A binder for this site has to satisfy two kinds of chemistry at once. The target, an OmpR/PhoB-type domain-containing protein from an unclassified Arcobacter, presents a β-strand with backbone groups available for hydrogen bonding, next to greasy helical surfaces bordered by charges. Everything said here about binding comes from computed structures and outcomes, with nothing measured.

The target sequence is MSESLKIDISGINSDFISTLQNRYSKDVKIKHDSKKDSIQIEFSKPIHEKFILNTLDSFLNNTQDKNNKELMPYWFFDENNSLVRGPRENFLLTKREVKFIKMLLTSRGIVTYAKMIQALWENPEKVSKNAMRLFTKNIKKKLPPNILMNFHNIGYKLAS

The starting design, a 64-residue minibinder, is SRRRRGRRVRWSVIIFRFTTSNGKTIEFTFEILNSTNEKERRLANRQLSNLARFIRLLLLLSDV

Predicted starting complex, target first:
Amino acid sequence: MSESLKIDISGINSDFISTLQNRYSKDVKIKHDSKKDSIQIEFSKPIHEKFILNTLDSFLNNTQDKNNKELMPYWFFDENNSLVRGPRENFLLTKREVKFIKMLLTSRGIVTYAKMIQALWENPEKVSKNAMRLFTKNIKKKLPPNILMNFHNIGYKLAS
Amino acid sequence: SRRRRGRRVRWSVIIFRFTTSNGKTIEFTFEILNSTNEKERRLANRQLSNLARFIRLLLLLSDV
């Protein structure tokens, strides 16, 4: 059964098509139909349906929704749905985790431990060292590997 | 509505076609707009890079 999605993708040009033909001709079939103004790109090997759908979801978040921020190639922060969308799976975020990622994305430098505690917890004076360590341990599982850089005794920053 | 009659793109549609591991055929159809200003051109270059990465990732997954 065929499925059709209508999305606006700007910027497709002949250089992109030449790249596909030159680099991937063994792996994809490309058919031009100038009468219908269409290009068909057919993948020659079977792909697991869930991988197709998850990868498409990541692509759509990168091309259609300016509010979804790319963290790494095919890793996106989807604030509206409280998700980190990865190439193989999506990770549901807590409210505190969403706030922390927003702080990291909007900061021009290191987000200090003090700023994290002040912004993310209602009672900053009750936040233990173990609470902070557990929080960062859990969110690291939901982010691209090595993206969350720890500057000892200072705070965190996203790797560029 | 005046933007609807802009320049015609030679390609207005890209169709991706896949066969799943159990033999099902899946197609996705994407509509294309041709940008004419520099701001939209910069966005378009990012979108092309992301589409290329999309294709590369799917090829890697098809080898598994």
């Amino acid at each position: 059964m065929s499925e059709s999605l209508k999305i606006d993708i700007s910027g497709i040009n002949s250089d992109f098509i030449s790249t596909l033909q030159n680099r991937y001709s063994k792996d994809v079939k490309i058919k031009h139909d100038s009468k219908k103004d269409s290009i068909q790109i057919e993948f020659s090997k079977p792909i697991h349906e869930k991988f197709i759908l998850n990868t498409l979801d990541s692509f759509l978040n990168n091309t259609q929704d300016k509010n979804n921020k790319e963290l790494m190639p095919y890793w996106f922060f989807d604030e509206n749905n409280s998700l980190v969308r990865g190439p193989r799976e999506n990770f549901l975020l807590t409210k505190r985790e969403v706030k922390f990622i927003k702080m990291l994305l909007t900061s021009r430098g290191i987000v200090t431990y003090a700023k994290m505690i002040q912004a993310l917890w209602e009672n900053p004076e009750k936040v233990s060292k173990n609470a902070m360590r557990l929080f960062t341990k859990n969110i690291k599982k939901k982010l691209p590997p090595n993206i969350l850089m720890n500057f000892h005794n200072i705070g965190y920053k996203l790797a560029s | 509505s005046r933007r609807r009659r802009g320049r015609r793109v030679r390609w207005s549609v890209i169709i991706f076609r896949f066969t799943t591991s159990n033999g099902k055929t899946i197609e996705f159809t994407f509509e294309i707009l041709n940008s004419t200003n520099e701001k939209e051109r910069r966005l378009a270059n990012r979108q092309l890079s992301n589409l290329a990465r999309f294709i590369r990732l799917l090829l890697l997954l098809s080898d598994v």

The binder's first strand pairs with the target from Asp37 to Phe43, while its second strand and second helix cover neighbouring surfaces. Each candidate mutates the binder and is compared with the baseline, the best design so far.

Problem: What does W11F+L57E do to the starting design?

Solution: It ranks better and becomes the baseline. On the first strand, Trp11 lies against target Asn13, Ile17, His32, Ser38 and Ile39, whereas the smaller Phe11 only grazes Asp37. On the helix, Glu57 keeps the leucine's contact with target Thr55 and trades Tyr74 and Pro87 for a salt bridge to Arg85. That charge pairing may help, but the two mutations cannot be separated.

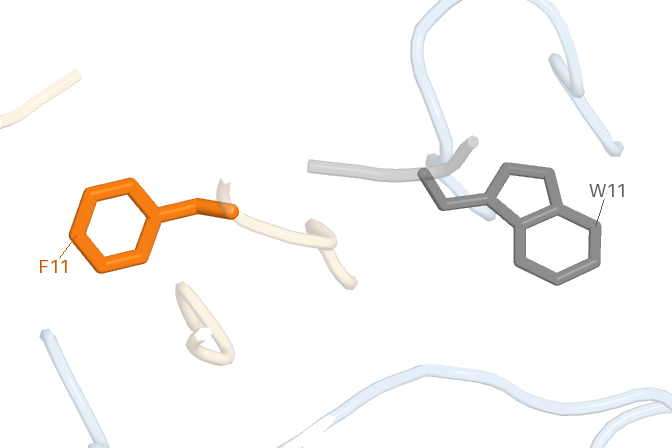
W11F, with the old binder laid onto the new pose and no target residue near enough to draw; close-ups show old side chains in gray, new ones in orange and target residues in blue. Dashes in these pictures mark polar contacts in a single prediction; the discussion ignores those that don't recur across predictions.

Problem: How do two acidic substitutions on the strands, R17E+E31D, fare?

Solution: The pair is predicted to be deleterious. Glu17 keeps the backbone hydrogen bonds to target Ile41 and Phe43 and adds a hydrogen bond to Gln40, but it puts a negative charge beside Glu42, where arginine suits the local charge. The shorter Asp31 loses the contact with target Lys6 and the backbone bond to Ile7. Repulsion and lost pairing could both contribute.

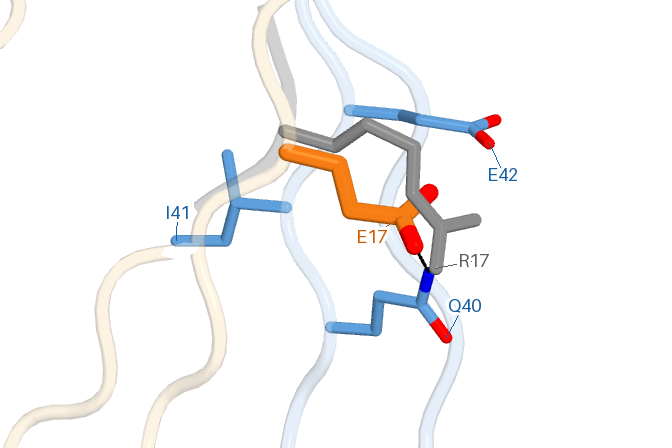
R17E with target Gln40, Ile41 and Glu42.

Problem: What happens when L33E+L51K puts charges in place of two leucines?

Solution: This candidate ranks far worse. In the baseline, binder Leu33 touches target Asp8 and bonds to the Gly11 backbone, while the helix's Leu51 rests on Phe59. Neither replacement holds a steady contact, and the binder shifts. A carboxylate near an aspartate and a lysine at a greasy surface are both plausible liabilities.

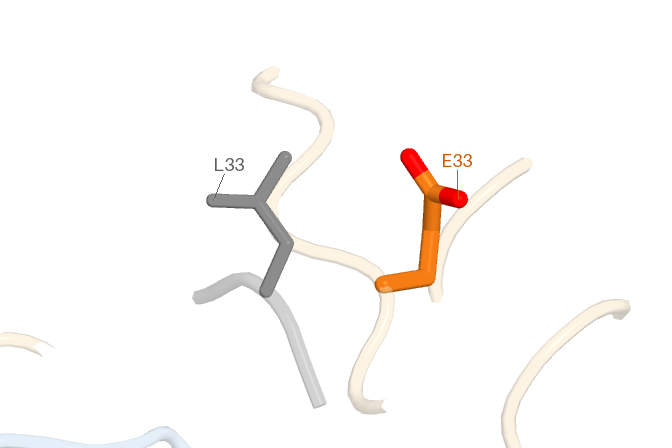
L33E, with the old binder laid onto the new pose and no target residue within drawing range.

Problem: Where does L33P+L61H rank?

Solution: It ranks worse than the baseline. Proline has no amide hydrogen and restricts the backbone, which may disturb the second strand: Pro33 loses the bond to target Gly11 and merely brushes Ile7 through Ser10. Near the helix's end, His61 retains the leucine's contact with target Phe51 but gives up Leu83.

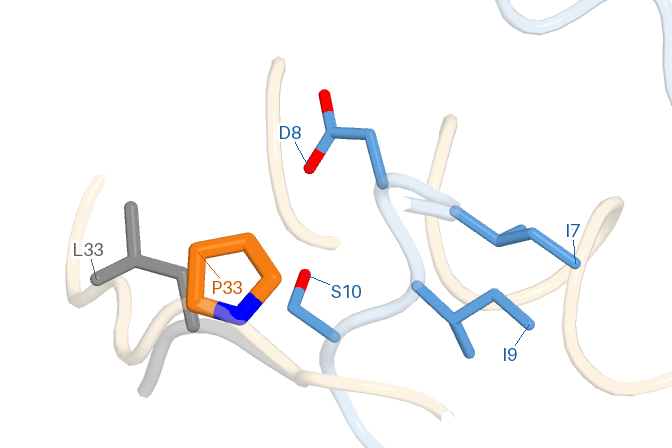
L33P with target Ile7, Asp8, Ile9 and Ser10, the old binder laid onto the new pose.

Problem: What is the effect of L48E+L59K, both on the second helix?

Solution: It is predicted to be strongly deleterious, and no reliable complex emerges. In the baseline, Leu48 meets target Ile9 and Phe16, and Leu59 meets target Tyr24, Asp27 and Phe43. Lysine might in principle pair with that aspartate, but burying charges against these largely nonpolar patches probably costs too much.

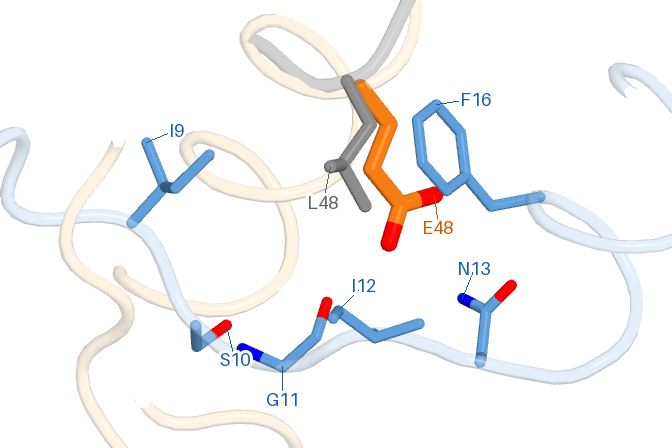
L48E laid onto the baseline pose, with target Ile9 through Asn13 and Phe16.

Problem: How does the design respond to R17P+E31T?

Solution: It ranks far worse, with no dependable placement on the target. Binder Arg17 pairs through its backbone with target Ile41 and Phe43, and proline cannot donate the hydrogen bond that such pairing needs. That is a likely cause, although threonine also replaces Glu31, which contacts target Lys6 and Ile7.

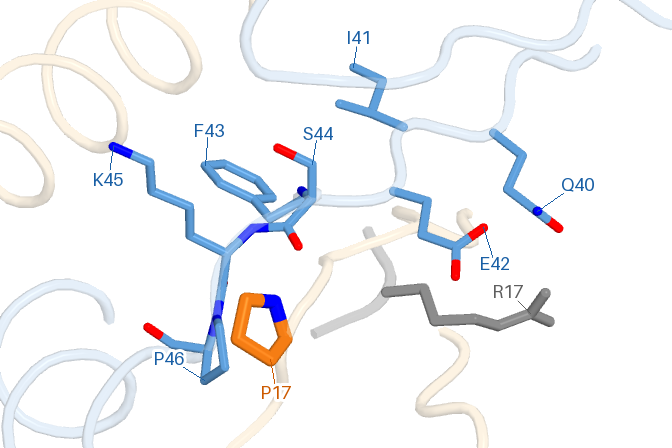
R17P laid onto the baseline pose, with target Gln40 through Pro46.

Problem: What follows from F18S+E31Y, which removes one aromatic ring and adds another?

Solution: The combination is predicted to be highly deleterious, leaving the binding mode uncertain. On the first strand, Phe18 nestles against target Phe43 and Ile52, a space that small, polar serine would struggle to fill. Tyr31 meanwhile removes the negative charge next to target Lys6. Either change could be responsible.

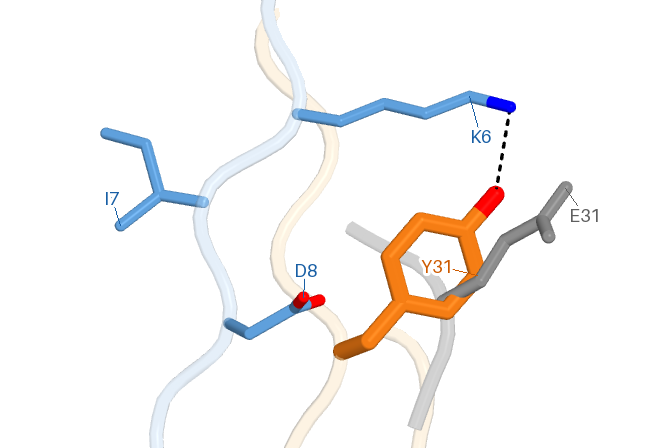
E31Y with target Lys6, Ile7 and Asp8.

Problem: How does the helix take A44R+L58A?

Solution: The candidate ranks far worse and yields no trustworthy pose. Binder Ala44 sits against target Ile9 and Ser10, where arginine may not fit. Binder Leu58 reaches target Phe43, Ile52 and Thr55, where alanine would probably leave a cavity.

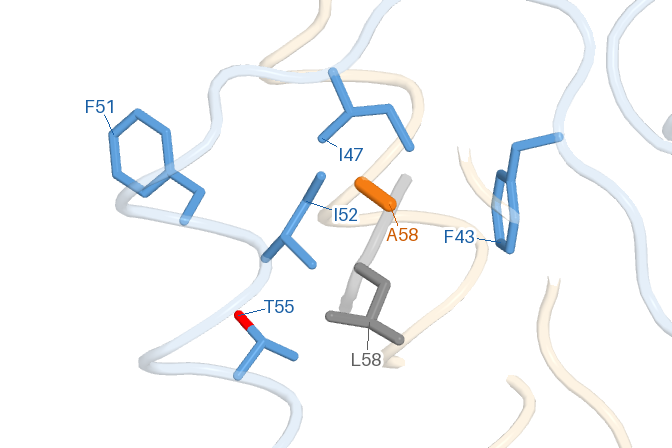
L58A with target Phe43, Ile47, Phe51, Ile52 and Thr55.

Problem: What comes of F16R+T25I, one mutation on each strand?

Solution: This pair ranks far worse, and the binder cannot be placed with confidence. Its Phe16 normally lies on target Ile41 and Phe43, a hydrophobic surface with little to offer arginine's charge. Binder Thr25 bonds to target Met1 through the backbone, which isoleucine could still do, so position 16 is the likelier culprit.

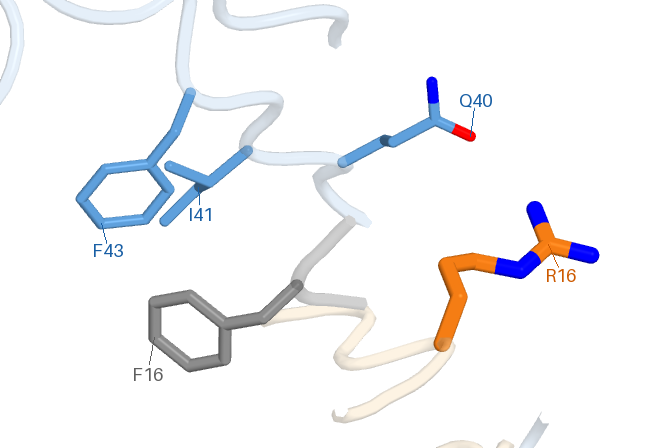
F16R laid onto the baseline pose, with target Gln40, Ile41 and Phe43.

Problem: What do two larger helix residues, L51R+L61W, bring?

Solution: They are predicted to be deleterious. The binder moves, and position 51 leaves target Phe59, with the arginine instead touching Leu60 and hydrogen bonding to Asn61. Trp61 exchanges target Phe51 and Leu83 for Met1. The new contacts apparently do not make up for the original hydrophobic ones.

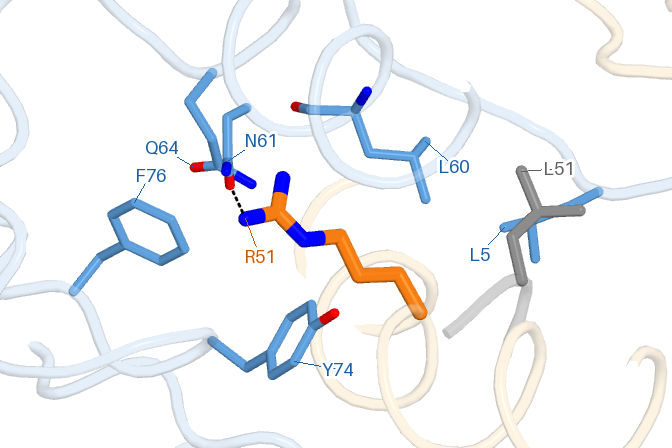
L51R with target Leu5, Leu60, Asn61, Gln64, Tyr74 and Phe76, the old binder laid onto the new pose.

Problem: How does S21L+F54Q compare with the baseline?

Solution: It ranks worse, and the pose changes. In the loop between the strands, Leu21 replaces serine's hydrogen bond to target His48 with packing against Pro46, Ile47 and His48. On the helix, Phe54 covers target Thr55, Leu56 and Phe59, but polar Gln54 only skims Leu5. Losing the ring may outweigh anything the loop gains.

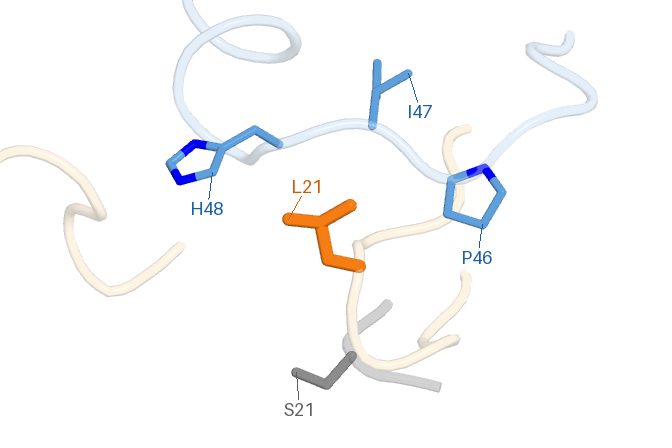
S21L with target Pro46, Ile47 and His48, the old binder laid onto the new pose.

Problem: What is the prediction for I32M+R56Y?

Solution: The pair comes out as deleterious. On the second strand, Met32 has only a glancing contact with target Ile9, which isoleucine presses against. On the helix, Tyr56 touches target Tyr24 just as arginine does. Binder Thr29 also loses its backbone bond to target Glu3, so a looser second strand is one possible explanation.

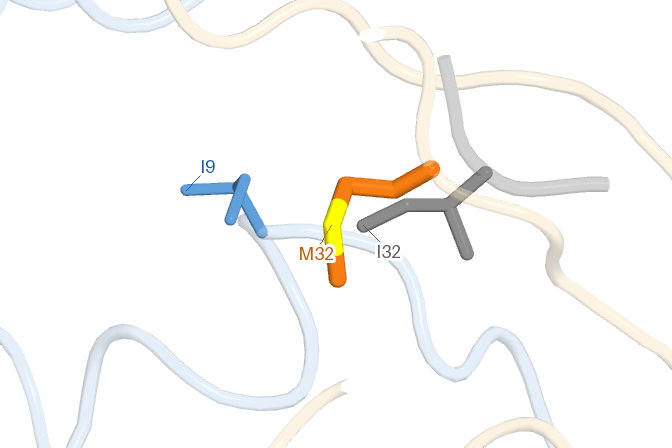
I32M with target Ile9, the old binder laid onto the new pose.

Problem: Where does F18M+E27P leave the two strands?

Solution: It ranks far worse, without a credible complex. Methionine is hydrophobic but lacks the flat ring that Phe18 sets against target Phe43 and Ile52. Proline at 27 would probably interrupt the backbone bonds that Glu27 makes with target Met1 and Glu3. The result cannot be assigned to either alone.

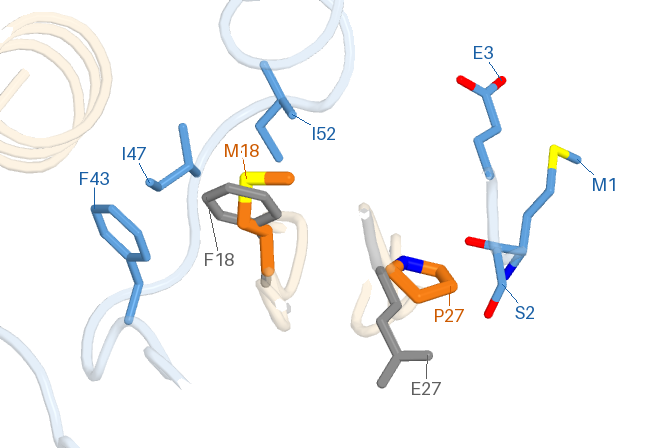
F18M+E27P laid onto the baseline pose, with target Met1, Ser2, Glu3, Phe43, Ile47 and Ile52.

Problem: What difference does R17N+I26W make?

Solution: The predicted effect is strongly deleterious, and no pose is well supported. Asparagine can still make the backbone bonds of position 17, but it favours strands less than arginine and has no charge to complement target Glu42. Tryptophan may be too bulky for the spot where binder Ile26 meets target Glu49.

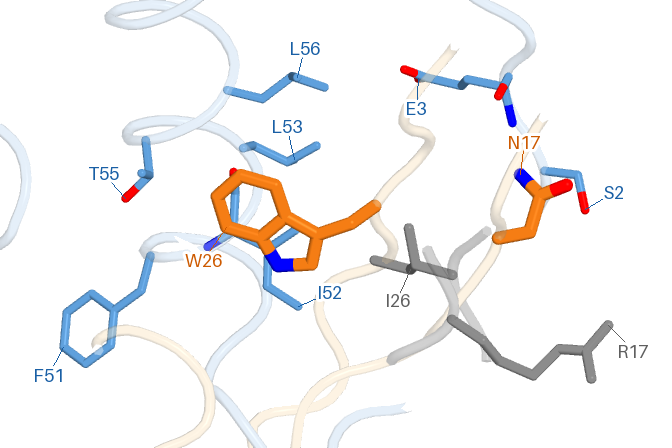
R17N+I26W laid onto the baseline pose, with target Ser2, Glu3, Phe51, Ile52, Leu53, Thr55 and Leu56.

Problem: And what of I26M+R56A?

Solution: This candidate is predicted to be neutral, so the baseline stays. Flexible Met26 keeps the contact with target Glu49 and extends to Ile52 and Leu53, while Ala56 nearly loses touch with Tyr24. The changes may offset each other, or neither may matter much.

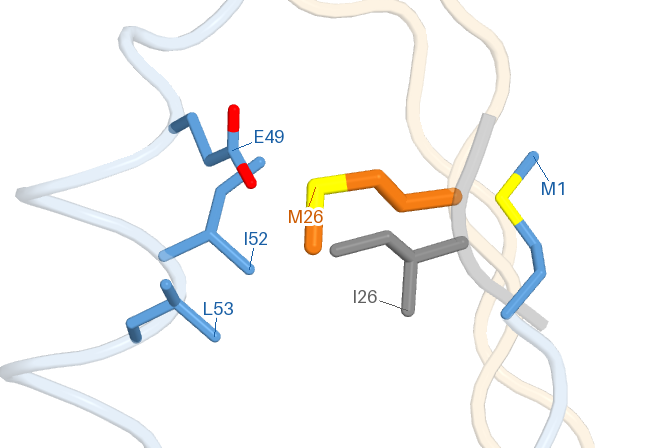
I26M with target Met1, Glu49, Ile52 and Leu53.

Problem: What happens when V13I+A52L enlarges two nonpolar side chains?

Solution: It ranks far better and is the new baseline. Ile13 repeats valine's contacts on the first strand, with backbone bonds to target Asp37 and Ile39 and packing on Ser38. On the helix, position 52 trades a hydrogen bond from its backbone to target Tyr24 for leucine's packing against Phe16 and Thr19. Binder Leu51 now reaches that phenylalanine too, although the second strand loses contacts with target Met1 and Glu3. Fuller hydrophobic burial is a reasonable explanation, but L52 is never tested alone.

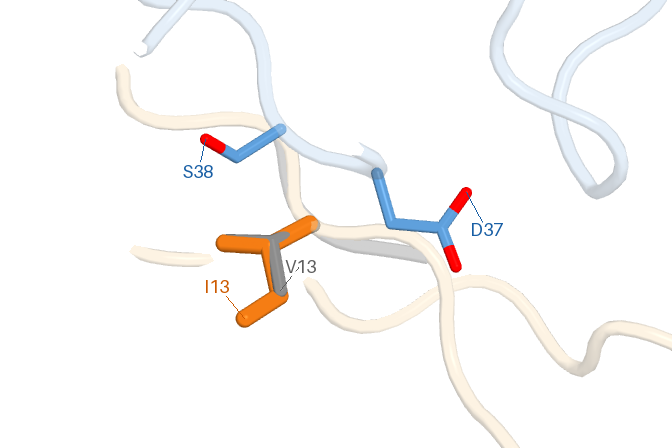
V13I with target Asp37 and Ser38, the old binder laid onto the new pose.

Problem: How does F18L+L51S fare on this baseline?

Solution: It ranks far worse, with a displaced binder. Leu18 still touches target Phe43 and Ile52, but Ser51 loses target Phe16 and scarcely reaches Phe59. That points toward position 51, though the missing ring at 18 may matter as well.

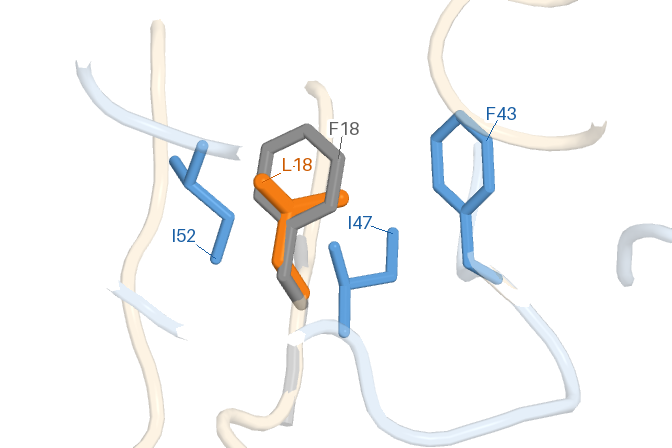
F18L with target Phe43, Ile47 and Ile52, the old binder laid onto the new pose.

Problem: What does L43R+R56S do on the second helix?

Solution: It is predicted to be strongly deleterious and shifts the pose. Neither leucine nor arginine at 43 has a steady target contact, and both arginine and serine at 56 only graze target Tyr24. These contacts do not explain the result.

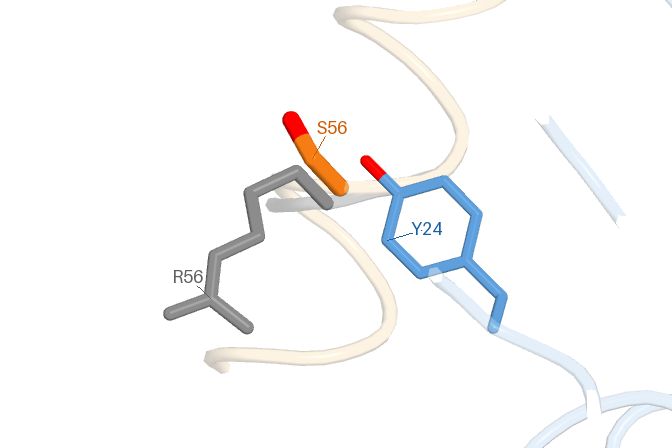
R56S with target Tyr24.

The best design overall carries W11F+V13I+A52L+L57E. It ranks far better than the start, and its interface is predicted with confidence.

Its sequence is SRRRRGRRVRFSIIIFRFTTSNGKTIEFTFEILNSTNEKERRLANRQLSNLLRFIRELLLLSDV

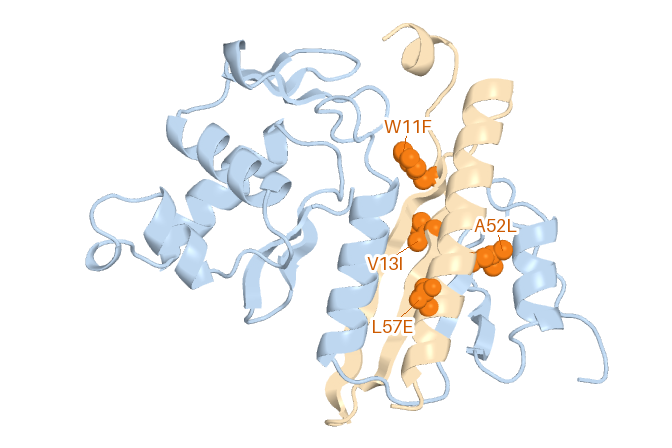
The final complex, with the target in pale blue, the binder in pale orange and the side chains that differ from the start as orange spheres.

For this target, the predictions favor a paired strand beside a broad hydrophobic core. Binder positions 13, 15 and 17 supply backbone hydrogen bonds along target Asp37 to Phe43, with arginine preferred at 17, next to target Glu42. Phenylalanines at binder positions 16 and 18 cover target Ile41, Phe43 and Ile52.

On the helix, the favored design places leucines at 48, 51 and 52 around target Phe16, phenylalanine at 54 against target Leu56 and Phe59, and leucines at 58 and 59 against target Phe43. Positions 26 and 56 appear to allow some variation, accepting methionine and alanine together.

Because the mutations come in pairs, the preferences at single positions remain inferences. Taken together, the predictions argue against proline in the pairing strands, an acid beside target Glu42, and charged, polar or undersized side chains in the hydrophobic core.